The target is a bacterial alpha/beta hydrolase: MSTNARSIAPATGASSGTDAATAVPQIGNVTWKDVPTRTIDVGGVPFAYRALGPDSGVPVIFLHHLMAVLDDWDPRVIDGIAAQRRVIAFDNRGVGASGGVVPQTIEEMGRDAIAFIRALGLRSVDLLGFSLGGGVAQMVALQAPDLVRRIVLAGTGPRGGGGIDGITSIAVIAYLKAALTLSDPRNFLFFPRTPDGKRAAKDYFSWLKERTHNRDKPISLQARQAQLKAIRTAGLSEPDDLSVITQPVFVANGDRDLMVDSRHSADMARRLPNAKLTIYPNAGHGGIFQHYQAFVPAVLDFLTDSSDPT

The starting design is a 66-residue minibinder: DDDDEKREELIKMLEELVGIMEALIEELEDDADDSDDDDGSGFIKKLIKLVKAAIKIIKKIIKALQ

Predicted complex (target, then binder):
């Protein structure tokens, strides 16, 4: 029976690990909270990932923020984009359920992302990088420009951006506040301490808890420390020549980001030859989650023009 | 058992804080090594001592909560 109901189309699905059965029908409307975690071998290292959305078109690769595992992506953002696009997110090497030794530079994380994308057999992808993942997205675009169609850079900054080398001290303060209040440090980093910001934080954490089984493995202390080192090294590095990233770029941040000053978003948008910029009002480092109702449609509009990327 | 859950949560949060403070110490040690200025290097070394002392206090609190 043909209907206008979305998400009824048959899809190939995998039951576990690497997917060897391409014709298996997808079971129901799978969302981020229920999608199974799969594993793929990348140069002898198992990488854990989740994928959902239509099995056609250019997939969007989500690149994790500092200290994140798969369960740290907001289902409202993932499911919103997955309604129209194939979404793939993976745990970085040595993070969560992925094996191997955690890299200490964003350059190496970029090489890992490229290797993961190629192991999936993909030749063209869109990138969505949040925070640390935005730095990794820039590395992928510089290292393998032919692999990358369009880029979303959220809550992030360029190599050499002022203040990025100081993120560890900001994290210490947030974690201290969190311990003193028995709350999550993202309350102080992702969301402003206004009534609207506190409501957004409460909603955000509620949505992160929707997945009740097959949750990801927690990030290790060693991986947290390695990621902080990678961010500091990136902040101390010479600036990249962003004019060579000719792909269309959508740059987004909150206007009150305490970790990565939103001035960096304006700076990247000015230096990138084909960029658009959105700064969300009364929003911190988690501005794309606080303002998901504006962010998700903007991303989909940005990614939909596949025939004229400029 | 709500008290046990809150105690375990606080222990986890304090352990995470210590790990991040250790990362900060490594960064400060790098800054001290890069400083040609005795006054600058000396200030950074004092800050390292303070962060290390804070870590010791936090670890005592963790042990007392266990």
């Amino acid at each position: 029976m043909s209907t206008n109901a979305r998400s009824i189309a048959p899809a190939t699905g995998a039951s576990s690990g690497t997917d060897a059965a391409t014709a298996v029908p997808q079971i129901g409307n799978v969302t981020w909270k229920d999608v199974p975690t799969r594993t793929i071998d990348v140069g002898g290292v198992p990488f854990a990932y989740r994928a959902l959305g239509p099995d056609s078109g250019v997939p969007v690769i989500f690149l994790h923020h500092l200290m994140a595992v798969l369960d740290d992506w907001d289902p409202r953002v993932i499911d919103g984009i997955a309604a129209q696009r194939r979404v793939i997110a993976f745990d970085n090497r040595g993070v969560g359920a992925s094996g191997g030794v955690v890299p200490q530079t964003i350059e190496e994380m970029g090489r890992d992302a490229i290797a993961f994308i190629r192991a999936l057999g993909l030749r063209s992808v869109d990138l969505l990088g949040f925070s640390l993942g935005g730095g990794v997205a820039q590395m992928v675009a510089l290292q393998a420009p032919d692999l990358v169609r369009r880029i979303v850079l959220a809550g992030t900054g360029p190599r050499g951006g002022g203040g990025i080398d100081g993120i560890t001290s900001i994290a210490v303060i947030a974690y201290l506040k969190a311990a003193l209040t028995l709350s999550d440090p993202r309350n102080f980093l992702f969301f402003p301490r206004t009534p609207d910001g506190k409501r957004a934080a409460k909603d955000y954490f509620s949505w992160l808890k929707e997945r009740t089984h097959n949750r990801d493995k927690p990030i290790s202390l060693q991986a947290r420390q390695a990621q902080l080192k990678a961010i500091r090294t990136a902040g101390l590095s010479e600036p990249d020549d962003l004019s060579v990233i000719t792909q269309p770029v959508f740059v987004a941040n909150g206007d009150r980001d305490l970790m990565v000053d939103s001035r960096h978003s304006a700076d990247m948008a000015r230096r990138l030859p084909n960029a658009k910029l959105t700064i969300y009002p009364n929003a911190g480092h988690g501005g794309i989650f606080q303002h998901y109702q504006a962010f998700v449609p903007a991303v989909l509009d940005f990614l939909t023009d596949s025939s004229d990327p400029t | 058992d709500d008290d046990d859950e809150k105690r375990e949560e606080l222990i986890k949060m304090l352990e995470e804080l210590v790990g991040i403070m250790e990362a900060l110490i490594e960064e400060l040690e790098d800054d001290a090594d890069d400083s040609d200025d005795d006054d600058g290097s000396g200030f950074i070394k004092k800050l390292i001592k303070l962060v290390k002392a804070a870590i010791k206090i936090i670890k005592k609190i963790i042990k007392a909560l266990q």

The binder's first helix lies along a mostly helical site. Target residues M67, A171, V172, Y175, L176, A178, A179, L182 and L228 form a hydrophobic surface, bordered by polar T168, S169 and Q225 and basic R224, K229 and R232. Any residue numbered above 66 here is the target's, and all mutations are in the binder. All structures and binding outcomes here are computational predictions, not measured results. Each round mutates the best design so far, called the parent.

Round 1 is L10Y+E27L, which per the model greatly impairs recognition of the target. In the parent, L10 rests against target A179 and L182, while E27 hydrogen-bonds to T168 and forms a salt bridge with R232. Leucine can make neither polar interaction, but the variant cannot be placed reliably, so the cause stays open.

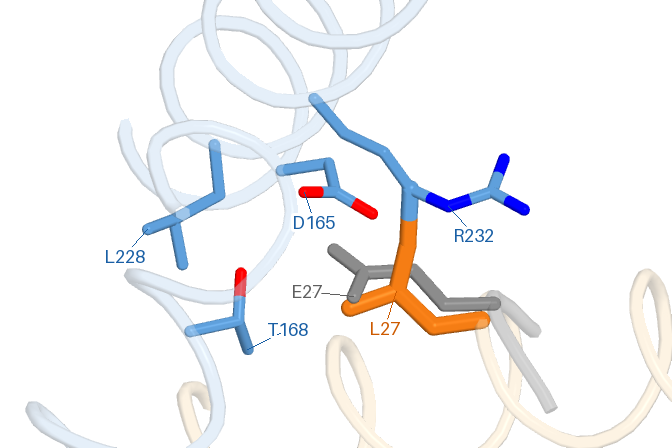
E27L beside target T168 and R232, with the old side chain gray, the new one orange and target residues blue. Dashes in these pictures mark polar contacts in a single prediction; the text goes by what most predictions agree on, which may be fewer bonds.

In round 2, grafting K6I+E27K onto the parent is predicted to loosen its grip sharply. Binder K6 has no lasting target contact to lose, whereas E27K would put a positive charge by target R232. Repulsion is plausible, though there is no trustworthy bound structure to check.

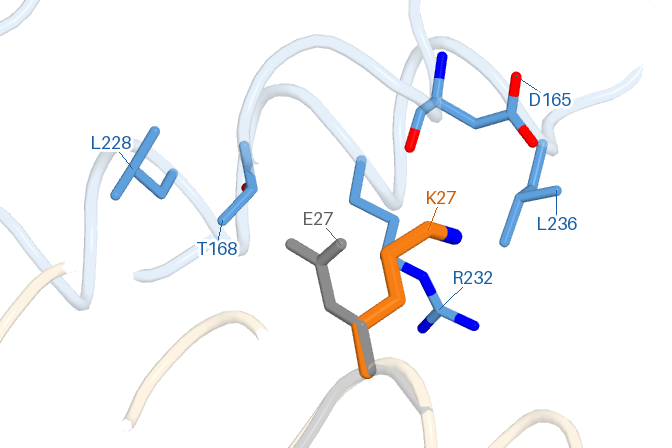
E27K laid onto the parent's pose, near target D165, T168 and R232.

With E22D+A23V present in round 3, the binder's hold is expected to tighten. A23 only grazes target T168, Q225 and L228, while valine packs against all of them and K229. D22 gives up the hydrogen bond to Q225, so better packing is the likelier explanation, although neither mutation is tested alone. This pair is carried forward in the new parent.

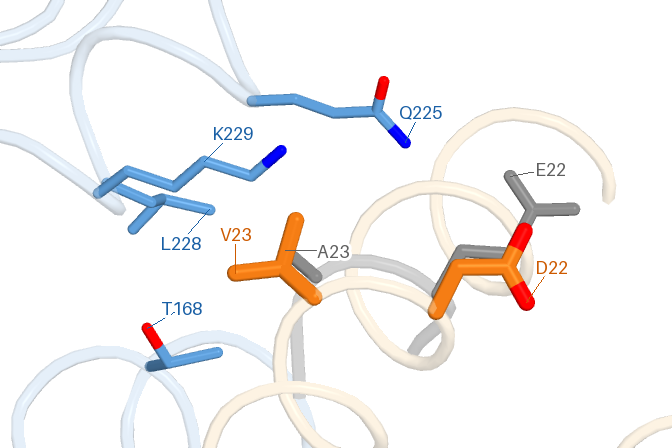
E22D+A23V with target T168, Q225, L228 and K229.

If I20N is applied, as in round 4, predicted binding goes down. Binder I20 nestles among target M67, A171, V172, Y175 and L228, and asparagine keeps only V172 and L228. A polar amide probably suits this greasy pocket poorly.

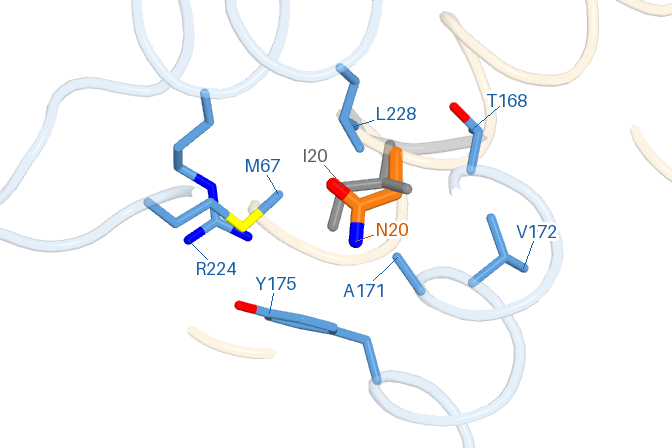
I20N among target M67, A171, V172, Y175 and L228.

Round 5 brings E16I, which per the model enhances recognition. The glutamate lies against target Y175 and pairs with R224, while isoleucine packs against both. Nonpolar contact with the ring and the arginine's long side chain appears to be worth more than the salt bridge. E16I joins the parent.

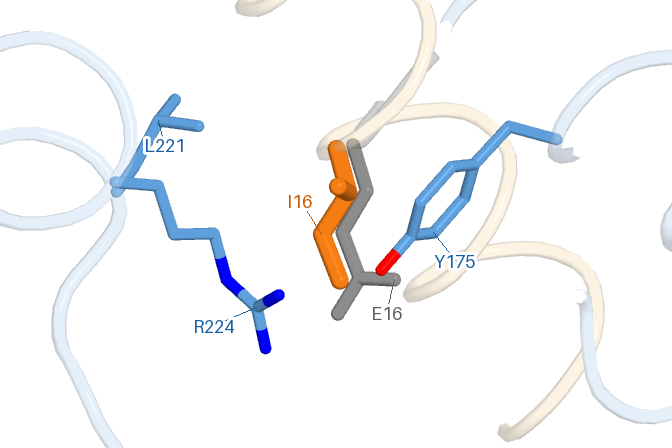
E16I with target Y175, L221 and R224.

Grafting on L17Y+I20G in round 6 greatly loosens the modelled grip. Binder L17 sits on target V172, Y175 and L176, but the tyrosine ends up against A178, A179 and L182, hydrogen-bonding to the backbone of A178 and S183. G20 only skims Y175 and R224. The binder shifts, with V23 now meeting target L221 and R224, and L10 and M13 leaving A179. Added bulk and an emptied pocket could both contribute.

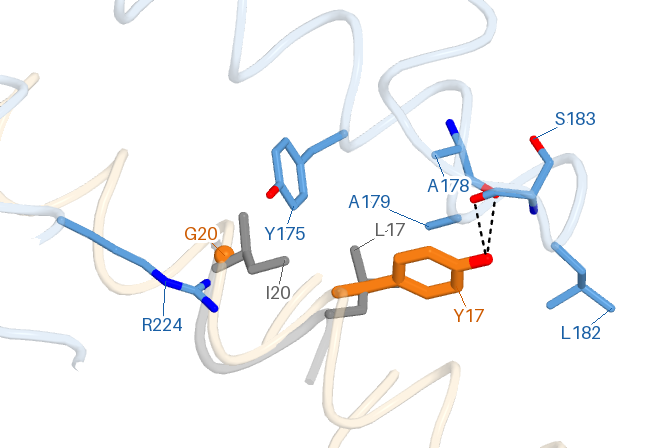
L17Y+I20G, with the old binder laid onto the new pose, near target Y175, A178, L182 and S183.

With D22Y+V23G in place for round 7, the hold is predicted to loosen. Binder D22 hardly engages target Q225, and tyrosine finds no stable partner. Glycine trades valine's packing on T168, Q225 and K229 for a faint touch on T168, again suggesting that position 23 matters more.

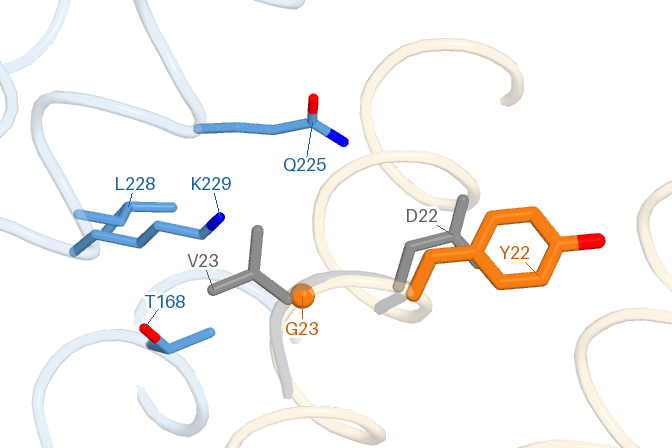
D22Y+V23G with target T168, Q225, L228 and K229.

If L24I+E27R is applied in round 8, computed binding goes far down. Binder I24 keeps leucine's contacts with target T168, S169 and V172. R27 loses the T168 hydrogen bond and replaces the R232 salt bridge with like charges at close range, making it the main suspect.

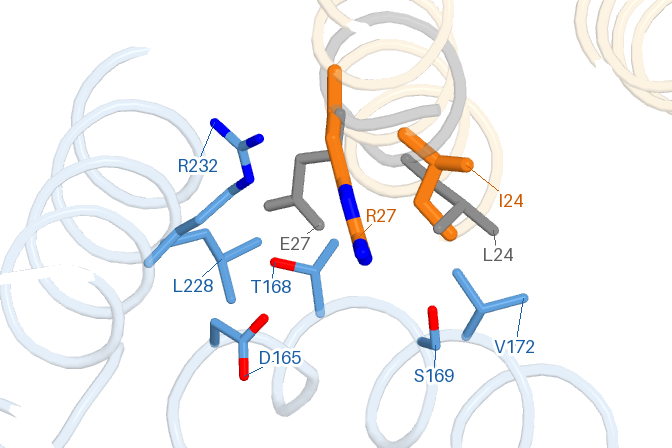
L24I+E27R with target T168, S169, V172 and R232.

Per the model, round 9's M13L leaves recognition about the same. Leucine covers target Y175, A178 and A179 as methionine does, so either hydrophobic side chain seems adequate. Binder K6 and E9 pick up contact with target L182 to no clear benefit, and the parent keeps M13.

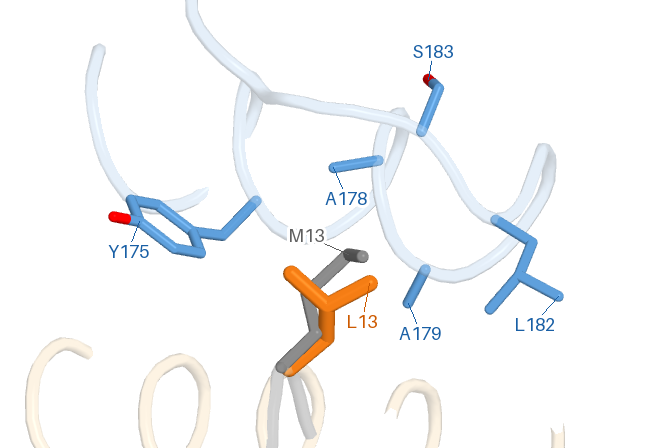
M13L with target Y175, A178, A179 and L182.

In round 10, grafting I20L+E27N onto the parent leaves its predicted grip essentially unchanged. L20 retains target M67, A171 and Y175 but not V172 or L228. N27 hydrogen-bonds to R232, giving up the salt bridge and T168. In this pairing at least, binder position 27 can do without a negative charge. Neither mutation is kept.

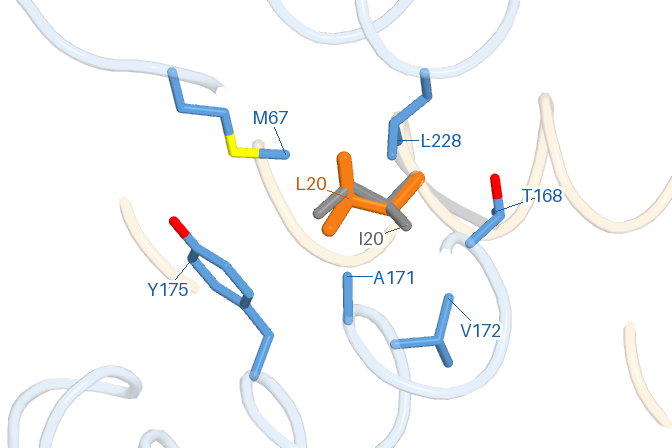
I20L among target M67, A171, V172, Y175 and L228.

With I20P present in round 11, the hold is expected to loosen drastically. Proline reaches only L228 in the target pocket, and a new contact between binder K6 and target L182 does not compensate. Lacking a backbone NH, proline may also disturb the helix.

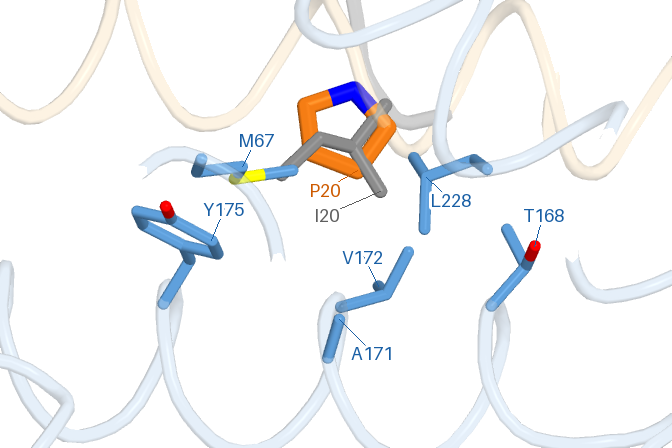
I20P with target M67, V172, Y175 and L228.

If G19R+D30E is applied in round 12, predicted binding drops steeply. In the parent, the G19 backbone hydrogen-bonds to target Q225, and D30 pairs with R232. Arginine may crowd that close approach, whereas D30E preserves the charge. With no dependable placement of the variant, this remains a guess.

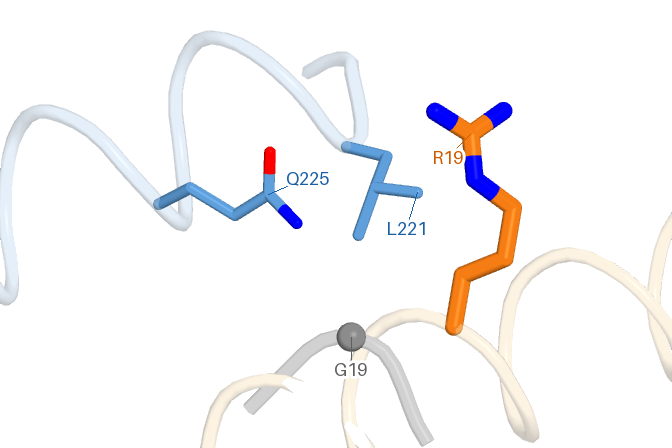
G19R beside target L221 and Q225.

Round 13 is M13Q+I16K, which per the model severely impairs recognition. Q13 exchanges methionine's packing for hydrogen bonds to the target backbone at A179 and S183. K16 still lies on Y175 and R224 but brings its positive charge near the arginine's. Lost hydrophobic contact and repulsion may both count, even as binder V23 gains contact with L228.

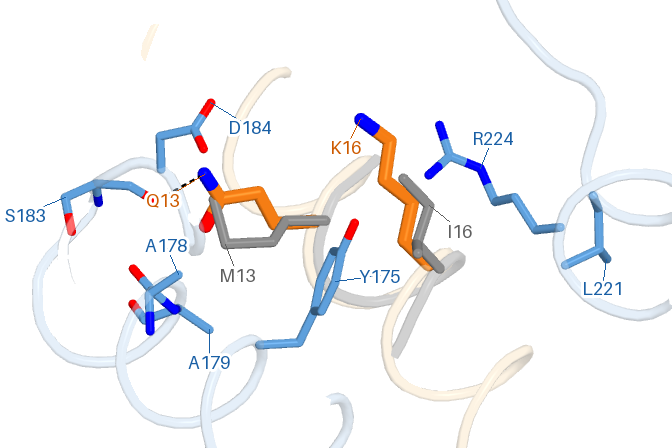
M13Q+I16K with target Y175, A179, S183 and R224.

Grafting on M13L+E26K in round 14 leaves the modelled grip roughly where it is. L13 behaves as it does alone. K26 loses the salt bridge to target K229, and binder V23 also parts from K229, so that lysine looks like a minor partner. The parent is retained.

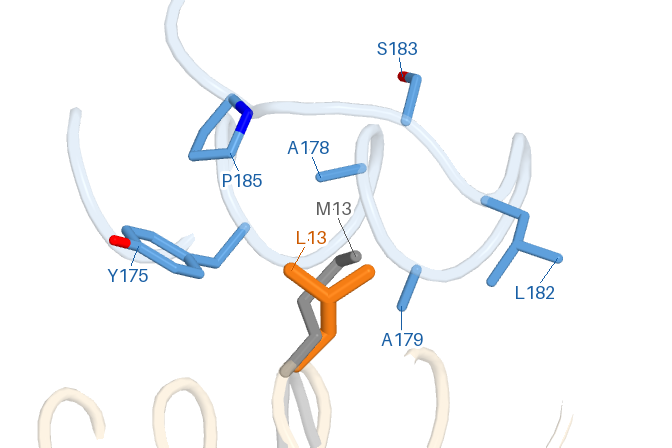
M13L near target Y175, A178, A179 and L182.

With I16D+E27D present in round 15, the hold is predicted to loosen. D16 touches target Y175 and restores a salt bridge to R224, while the shorter D27 keeps its R232 bridge but loses T168. The result fits round 5's preference for a hydrophobic residue at binder position 16, though D27 may share the cost.

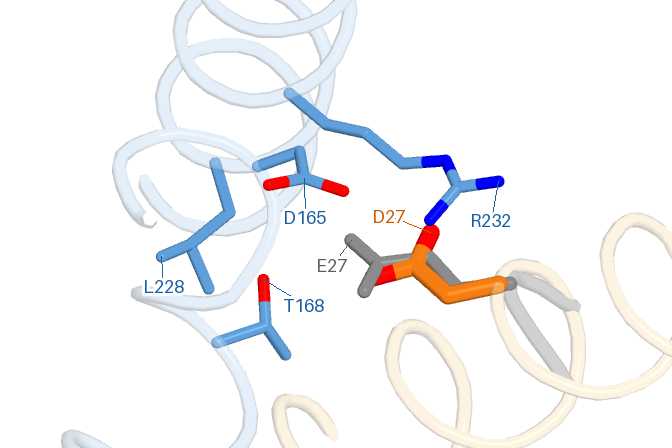
E27D with target D165, T168, L228 and R232.

If D22S+E27W is applied in round 16, computed binding goes down sharply. S22, like the aspartate, only brushes target Q225. Tryptophan spreads over T168, L228, K229 and R232 without glutamate's polar bonds, and binder L24 comes off target V172. The ring's bulk may be disrupting the neighbouring fit.

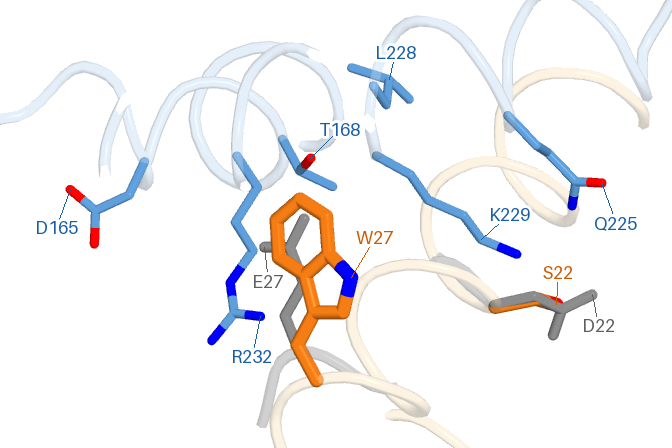
D22S+E27W with target T168, Q225, L228, K229 and R232.

The best design overall is the one made in round 5, E16I+E22D+A23V, predicted to bind far better than the start and with a confidently modelled interface: DDDDEKREELIKMLEILVGIMDVLIEELEDDADDSDDDDGSGFIKKLIKLVKAAIKIIKKIIKALQ

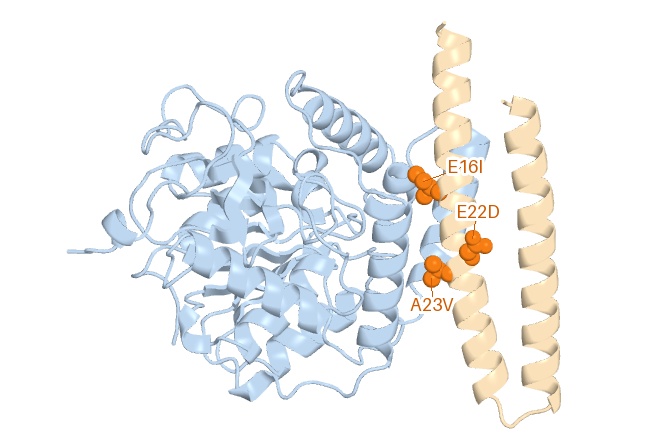
The final complex, with the target pale blue, the binder pale orange and the side chains of E16I+E22D+A23V as orange spheres.

For this target, the predictions favor a helix with a hydrophobic face made of binder L10, M13, I16, L17, I20, M21, V23 and L24. Position 20 wants a branched aliphatic side chain in the pocket by target M67 and Y175. Position 16 does best with isoleucine against Y175 and R224, and position 13 takes methionine or leucine. Valine appears to fill position 23 better than smaller residues, and glycine is the cautious choice at 19, close to target Q225.

Further along the helix, binder E27, D30 and D31 gather around target R232. Position 27 seems to want a side chain that can accept a hydrogen bond from that arginine, with glutamate the default and asparagine tolerated alongside I20L. Binder positions 22 and 26 appear to matter little. The predictions argue against asparagine or proline at 20. Less directly, since these come from paired mutations, they also disfavor glycine at 20 or 23, glutamine at 13, positive charge facing target R224 or R232, and large aromatics at 10, 17 or 27.